Client: The target is a cytoplasmic protein from Gammaproteobacteria, and the binder is an antibody Fv, numbered sequentially along each chain.

Target sequence: MSMYRLVVRRHGRLLGHFDTDVPGALAVVQEIAELLAGGESIELSLQAAEDERRWLETGPDGMRVIGREPIFRTLS

Starting antibody: VH: QVQLVESGGGVVKPGGSLRVSCVVSGFTFSDYFMHWVRQAPGKGLEWVSSIDQDSSLINYAESVKGRFTISRDNAKNSLYLQMNSLRAEDTAVYYCARSDIYFESFGAMDPWGQGTLVTVSS VL: QAVVTQPPSVSGAPGQRVIISCTGSGSNSANIQGVHWYQQLPGTAPKLLIYGNSNRPSGVPDRFSGSKSGTSASLAITGLQAEDEADYYCQSLLITFRVVFGGGTKLTVL

The two are predicted to dock like this:
């Protein structure tokens, strides 16, 4: 399952990001990007996460996952 | 092995309609974005329209919006372009092309079909 | 609206190096995400030559290379050969999923 991240900057300053993994996620990204693209000096970039960083803990029953974080890469 | 074959081109009068088709084989059609790109005689490439895997994301060039409709039938491995209210400036070879959204290949079109000629003439 | 611009023509002698530029401009804040290059031999469909600024598909010789800096991308062809005579197009996908092609560059091998 792919998660997409639309990164939003203005004048080079990071404002934040919009993440989505719902069905039709790219159509959702397009909708948000079109709303934001009209803004003065808005810079948008798109990332996807198809992999994740995991933190593991050794315990009495062996290894278990105690945390996960998507690994985002810029598309194109 | 991977093939895209366009068909349905021909001569049509201004104001007329025409539907061109692209039948694909050798890959899982439903996994890919599809595009129509046209080339007027002696001119450069002009993007026309794109459609995602399940038809939820559709885009058109401003010059064709409202007149052209892209669609796909994943069960038939077929991509379509319905062209209405045709104008002389729509005269071109129409190519279909495949692309995906995977990282560095995002939006790269590979392969292309051979093209089908649409001529809009009085 | 974002526009990419290419020189209309370039030329070189066999064995030489040529560079074809692709420069983005326009007032739309949707960024050009990456640049792809196509070769179109006379009478044929375009063929993907470079994707994601600098990657070669299988079967493309390493004398074709691509690079990008800021809003400008370049295709370099070294060891120029007669069969390289073709039209070359750059292309990108905007953040809004609209596609932009450059106007094309005719390469003449002298």
């Amino acid at each position: 399952m792919s998660m997409y991240r639309l990164v939003v900057r203005r004048h080079g300053r990071l404002l934040g990001h919009f993440d989505t993994d719902v069905p039709g996620a790219l159509a959702v990204v397009q909708e948000i990007a079109e709303l934001l693209a009209g803004g003065e000096s808005i810079e948008l970039s798109l990332q996807a996460a198809e992999d994740e960083r995991r933190w593991l803990e050794t315990g009495p029953d062996g290894m278990r996952v105690i945390g996960r974080e998507p690994i985002f890469r810029t598309l194109s | 092995q991977v093939q895209l074959v366009e068909s349905g081109g021909g001569v049509v009068k201004p104001g007329g309609s025409l539907r061109v088709s692209c039948v694909v084989s050798g890959f899982t059609f439903s996994d890919y974005f599809m595009h129509w790109v046209r080339q007027a005689p002696g001119k450069g490439l002009e993007w026309v329209s794109s459609i995602d895997q399940d038809s939820s994301l559709i885009n058109y060039a401003e010059s064709v919006k409202g007149r052209f409709t892209i669609s796909r039938d994943n069960a038939k491995n077929s991509l379509y372009l319905q062209m209405n209210s045709l104008r002389a400036e729509d005269t071109a070879v129409y190519y279909c092309a495949r692309s995906d959204i995977y990282f560095e290949s995002f939006g790269a079109m590979d392969p292309w079909g051979q093209g089908t000629l649409v001529t809009v003439s009085s | 609206q974002a526009v990419v611009t290419q020189p209309p023509s370039v030329s070189g002698a066999p064995g030489q190096r040529v560079i074809i530029s692709c420069t983005g401009s326009g007032s739309n804040s949707a960024n050009i995400q990456g640049v792809h290059w196509y070769q179109q031999l006379p009478g044929t469909a375009p063929k993907l030559l470079i994707y994601g600024n600098s990657n070669r598909p299988s079967g493309v010789p390493d004398r074709f290379s691509g690079s990008k800096s800021g809003t400008s991308a370049s295709l370099a062809i070294t060891g120029l050969q007669a069969e390289d005579e073709a039209d070359y197009y750059c292309q990108s996908l905007l953040i809004t999923f609209r596609v932009v092609f450059g106007g094309g560059t005719k390469l003449t091998v002298l």

Structures and outcomes alike are computed: each effect is called from a structure prediction model's interface score, with no lab measurement behind it.

First mutation: heavy-chain L57E, in CDR-H2. True or false: the mutant would outperform the template in binding the target?

Consultant: False; it is predicted to underperform by a wide margin, so the template stays as it is. Heavy-chain L57 rests on target L26, A27 and Q30, along a helix. With E57 the model finds no reliable placement for the antibody. The likely reason is that a charged side chain suits this largely greasy patch poorly.

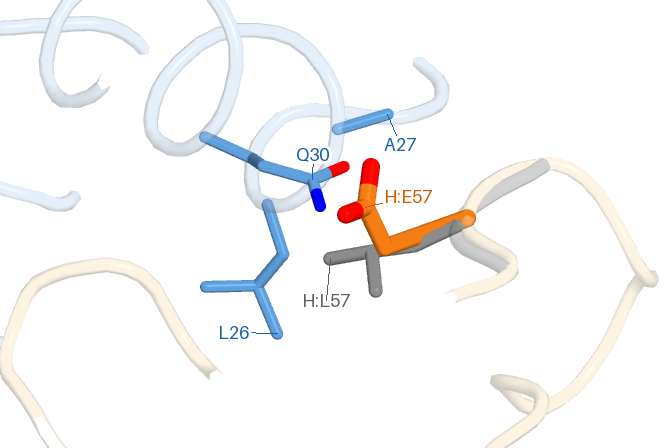
Heavy-chain L57E laid onto the template's pose, with the old side chain in gray, the new one in orange and target L26, A27 and Q30 in blue. Dashes in these pictures mark polar contacts in a single prediction; the text follows the consensus of the predictions, so the two can differ.

Client: Next, light-chain T96L, in CDR-L3. Is the mutant an upgrade or a downgrade for binding?

Consultant: Neither; the prediction is a sideways move, and the template is kept. Light-chain T96 sits against target A33 and E34, and its backbone hydrogen-bonds to Q30. L96 turns to the greasier L6, V29 and A33. Light-chain I95 picks up the backbone bond to Q30, but heavy-chain F103 and F106 lose theirs to S76. Presumably the new greasy contact and the lost hydrogen bonds roughly cancel.

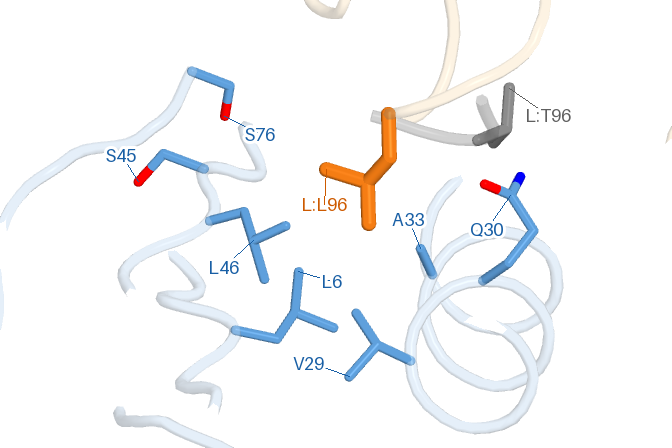
Light-chain T96L, with target L6, V29, Q30, A33, S45, L46 and S76.

Client: Now two mutations together: heavy-chain L57M in CDR-H2 and light-chain I95P in CDR-L3. Is the mutant predicted to bind the target more strongly?

Consultant: Yes, it is predicted to bind more strongly, and it becomes the template. Heavy-chain M57 keeps all three of leucine's contacts: target L26, A27 and Q30. Light-chain P95 keeps L44 and L46 but gives up L6, A33 and S45. Elsewhere, heavy-chain I58 gains a backbone hydrogen bond to Q30, and the light-chain N28 side chain gains one to the backbone of A37, while other bonds to Q30 and L44 disappear. The contacts don't show which mutation deserves the credit.

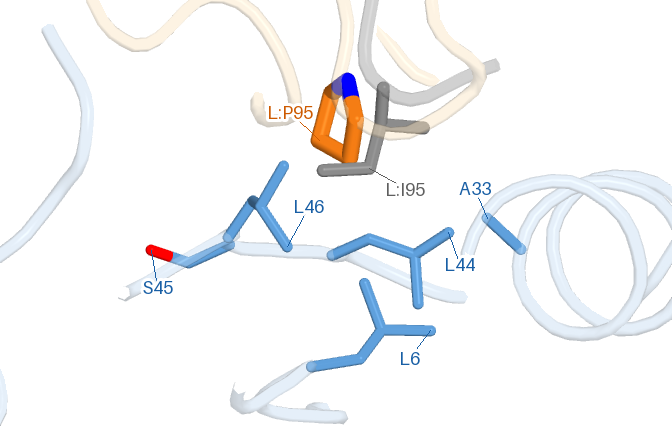
Light-chain I95P, with target L6, A33, L44, S45 and L46.

Client: On that template, heavy-chain E104Y, in CDR-H3. Helps, hurts, or neutral?

Consultant: Hurts, and badly, by the prediction; the template is unchanged. Heavy-chain E104 forms a salt bridge with target R73. With Y104 the model reaches no dependable pose. Tyrosine is bulkier and has no negative charge to offer the arginine, which may be the problem.

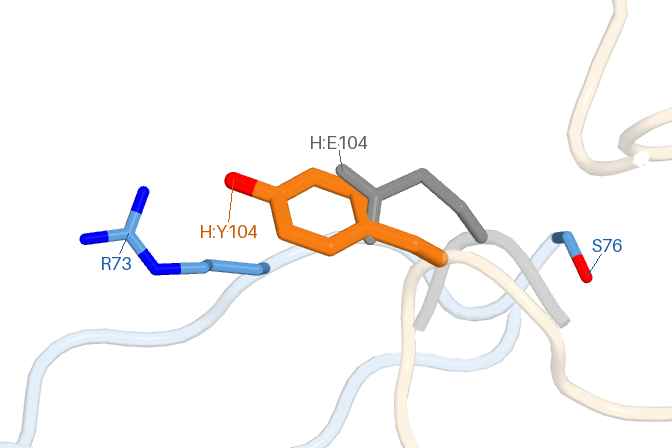
Heavy-chain E104Y, with target R73 and S76.

Client: Another pair: heavy-chain N59H in CDR-H2 and light-chain T96Y in CDR-L3. Does the mutant hold on to the target more tightly?

Consultant: Seemingly not; its predicted grip loosens greatly, and the template stands. Heavy-chain N59 only grazes target Q30 and E34, while light-chain T96 lies against A33 and E34. With both changed, the model has no trustworthy pose. Both new side chains are larger, so crowding is possible, but this mutant can't say which one does the damage.

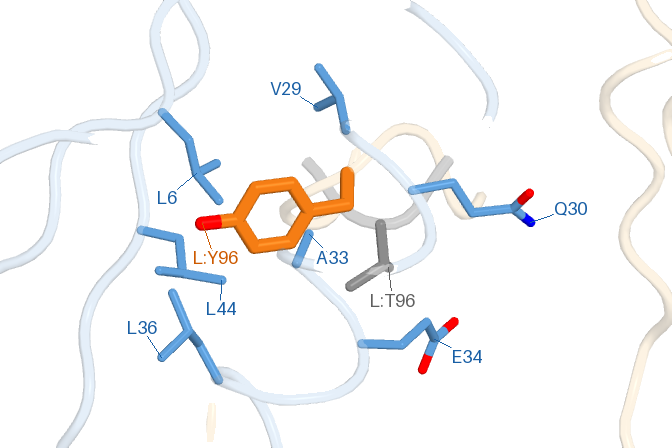
Light-chain T96Y laid onto the template's pose, with target L6, V29, Q30, A33, E34, L36 and L44.

Client: Heavy-chain F106V, also in CDR-H3. True or false: it would outperform the template?

Consultant: False; it is predicted to fall far short, and the template remains. Heavy-chain F106 covers target L46, L75 and S76, where a strand meets the tail of the chain. With V106 the pose is no longer reliable. Valine is greasy too, but smaller and not aromatic, so it probably fills too little of this site.

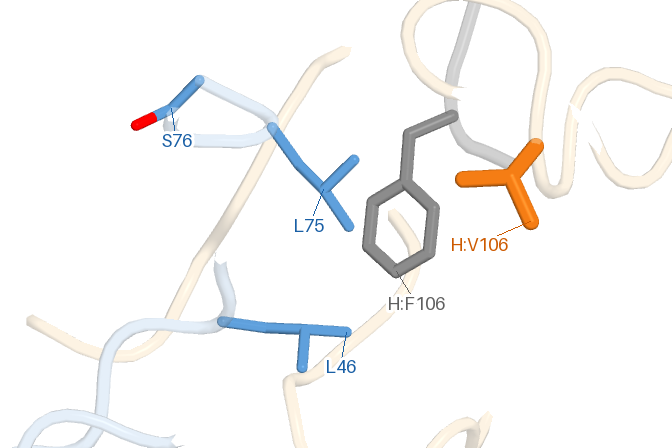
Heavy-chain F106V, with target L46, L75 and S76.

Client: Back to heavy-chain position 104, this time E104N. Upgrade or downgrade?

Consultant: A predicted downgrade, though a milder one than E104Y, so the template doesn't change. The salt bridge from heavy-chain E104 to target R73 is gone, and N104 merely brushes S76. Asparagine is polar but uncharged, so the lost charge pairing is a reasonable explanation.

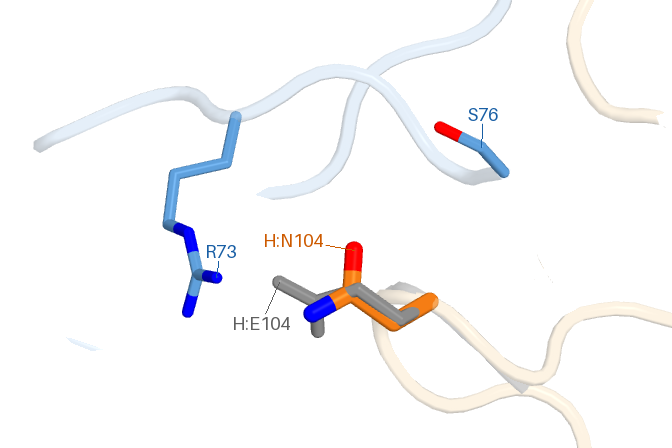
Heavy-chain E104N, with target R73 and S76.

Client: Light-chain P95L, in CDR-L3. Is the mutant predicted to bind more strongly?

Consultant: No, it is predicted to bind much more weakly, and the template keeps its proline. The contacts don't explain this. Light-chain P95 touches target L44 and L46; L95 touches both and adds S45. Hydrogen bonds to Q30 are reshuffled rather than simply lost. Proline's stiffness may help the loop hold its shape, but that is only an inference.

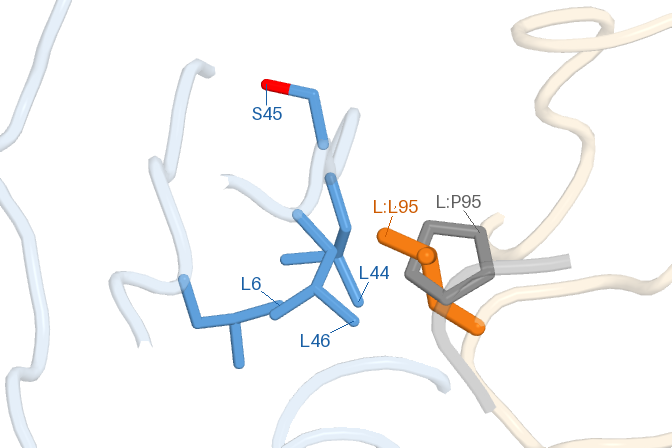
Light-chain P95L, with target L6, L44, S45 and L46.

Client: Heavy-chain S56V, in CDR-H2. Helps, hurts, or neutral?

Consultant: Neutral, by the prediction, so the template carries on. Both S56 and V56 make only slight contact with target A27. Nearby, heavy-chain N59 gains a hydrogen bond to Q30 as I58 loses its own. A side chain this marginal probably has little influence.

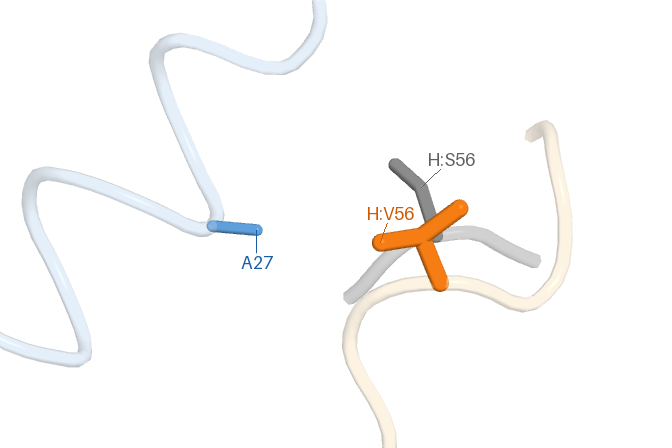
Heavy-chain S56V, with target A27.

Client: Light-chain N31D, in CDR-L1. Does the mutant hold on more tightly?

Consultant: Seemingly yes; its grip is predicted to be tighter, and D31 enters the template. Both N31 and D31 lie against target L44 and hydrogen-bond through the side chain to its backbone. The one listed gain is light-chain Q33 resting on S76. The contact at position 31 looks the same, but a charged side chain may make the stronger hydrogen bond.

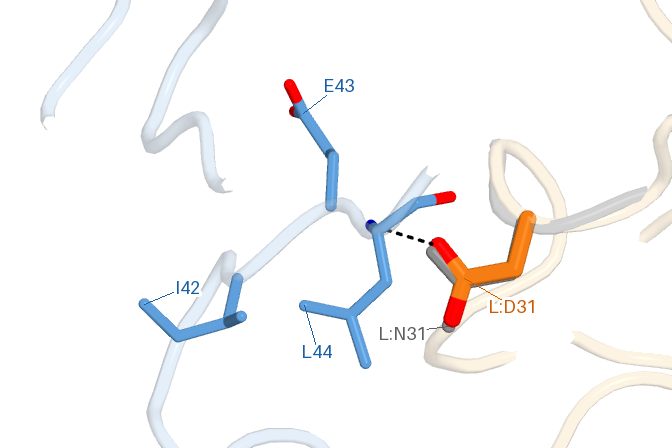
Light-chain N31D, with target I42, E43 and L44.

Client: With D31 in place, two more together: heavy-chain F103L in CDR-H3 and light-chain G34E in CDR-L1. True or false: the mutant would outperform the template?

Consultant: False; it is predicted to do far worse, and neither mutation is kept. Heavy-chain F103 spans target A48, E50, R73 and L75, with a backbone-to-backbone hydrogen bond to S76. L103 keeps only R73 and L75. Light-chain E34 actually gains contact with L75 and S76, yet the heavy-chain E104 salt bridge to R73 vanishes. Leucine's smaller, non-aromatic side chain may be part of the trouble, but the two mutations aren't separated.

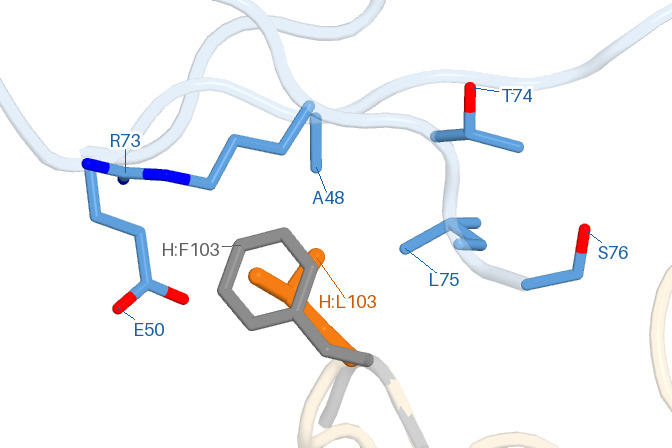
Heavy-chain F103L, with target A48, E50, R73, T74, L75 and S76.

Client: Light-chain T96Y again, now alone. Upgrade or downgrade?

Consultant: A severe downgrade, by the prediction, and T96 stays in the template. Threonine's contacts with target A33 and E34 give way to a model without a reliable pose. So T96Y is enough to do harm without N59H, whose own effect remains unknown. Since L96 was tolerated earlier, the bulk of the aromatic ring is the likelier culprit.

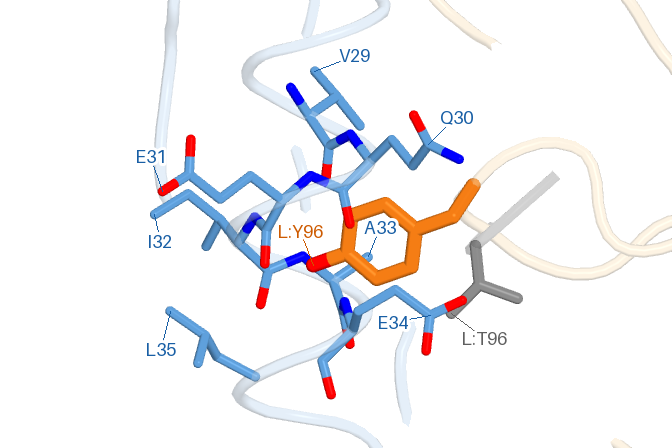
Light-chain T96Y laid onto the template's pose, with target V29, Q30, E31, I32, A33, E34 and L35.

Client: Heavy-chain S56R, in CDR-H2. Is it predicted to bind more strongly?

Consultant: No, the predicted binding is comparable, and the template is retained. S56 skims target G24 and A27; R56 settles against G24, while light-chain Q33 loses its contact with S76. As with valine, the position seems too peripheral to matter much.

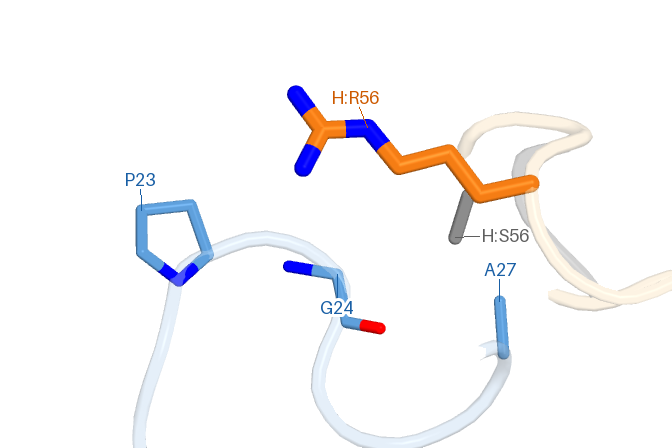
Heavy-chain S56R, with target P23, G24 and A27.

Client: Light-chain D31T, in CDR-L1. Helps, hurts, or neutral?

Consultant: Hurts, by a wide margin in the prediction, so D31 remains. Its contact with target L44 and the hydrogen bond to that residue's backbone both go, and T31 has no steady contact in their place. Light-chain N28 also loses its bond to the backbone of A37. Threonine is shorter and uncharged, so it probably can't replace aspartate here.

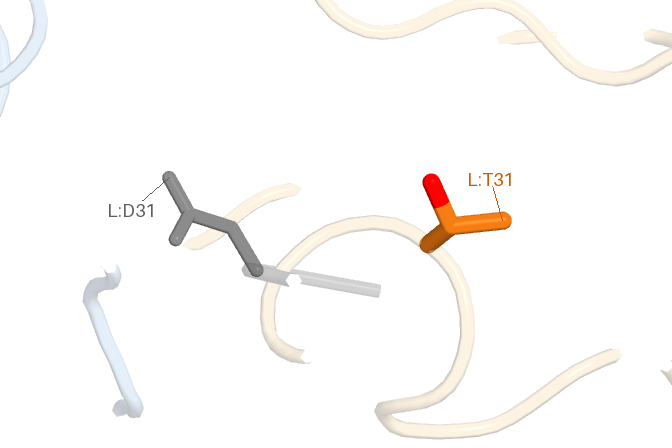
Light-chain D31T, with the old binder laid onto the new pose and no target residue close enough to be drawn.

Client: Heavy-chain Y102G, in CDR-H3. Does the mutant hold on more tightly?

Consultant: Seemingly yes; the predicted grip is tighter, and G102 joins the template. The contacts don't explain it. Heavy-chain Y102 hydrogen-bonds to target E50, whereas G102 just grazes L75, and the E104 salt bridge to R73 is lost as well. Perhaps removing a bulky side chain lets the loop settle better.

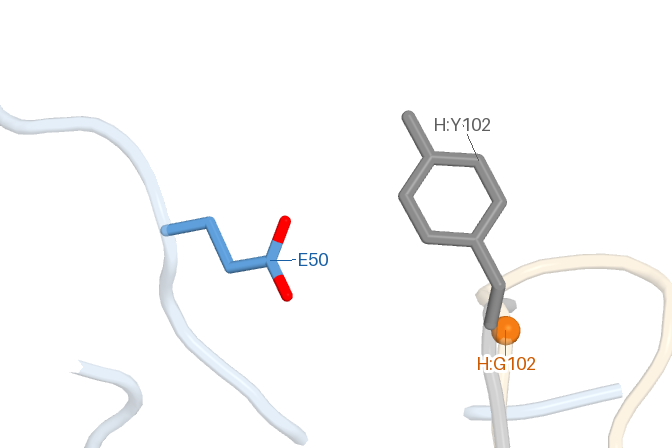
Heavy-chain Y102G, with target E50.

Client: Which design is the overall best?

Consultant: This last mutant, carrying heavy-chain L57M and Y102G with light-chain I95P and N31D. It is predicted to be far better than the start, with a confidently modelled interface.

Final antibody: VH: QVQLVESGGGVVKPGGSLRVSCVVSGFTFSDYFMHWVRQAPGKGLEWVSSIDQDSSMINYAESVKGRFTISRDNAKNSLYLQMNSLRAEDTAVYYCARSDIGFESFGAMDPWGQGTLVTVSS VL: QAVVTQPPSVSGAPGQRVIISCTGSGSNSADIQGVHWYQQLPGTAPKLLIYGNSNRPSGVPDRFSGSKSGTSASLAITGLQAEDEADYYCQSLLPTFRVVFGGGTKLTVL

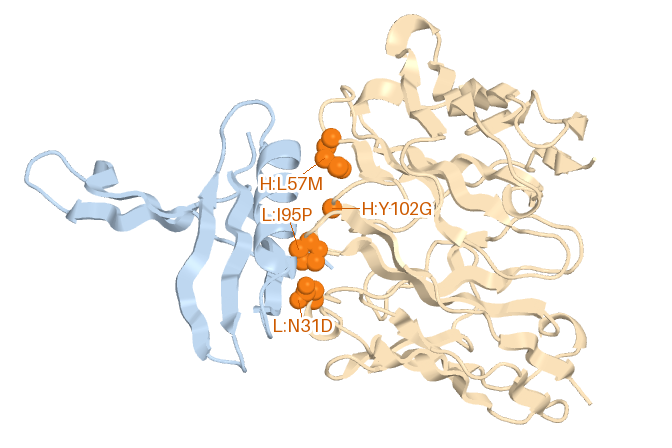
The whole final complex, with the target in pale blue, the binder in pale orange and the side chains that differ from the start as orange spheres.

Client: So what does this target want from a binder?

Consultant: The predictions favor greasy side chains over the target's helix: at heavy-chain 57, leucine or methionine sits well on L26, A27 and Q30, and glutamate should be avoided. At the tail, heavy-chain 106 wants phenylalanine against L46, L75 and S76, not valine. Phenylalanine also looks worth keeping at heavy-chain 103, though leucine was tried there only alongside G34E.

Along the L44 to L46 strand, light-chain 31 favors aspartate over asparagine, and threonine is a poor substitute for aspartate. Light-chain 95 favors proline over leucine. Light-chain 96, beside A33 and E34, accepts threonine or leucine but not tyrosine.

At heavy-chain 104, keep glutamate rather than asparagine or tyrosine, with some doubt about why: the final model lacks its salt bridge to R73. Glycine is favored over tyrosine at heavy-chain 102, for reasons the contacts leave open. Heavy-chain 56 is permissive, so changes there are expected to gain little.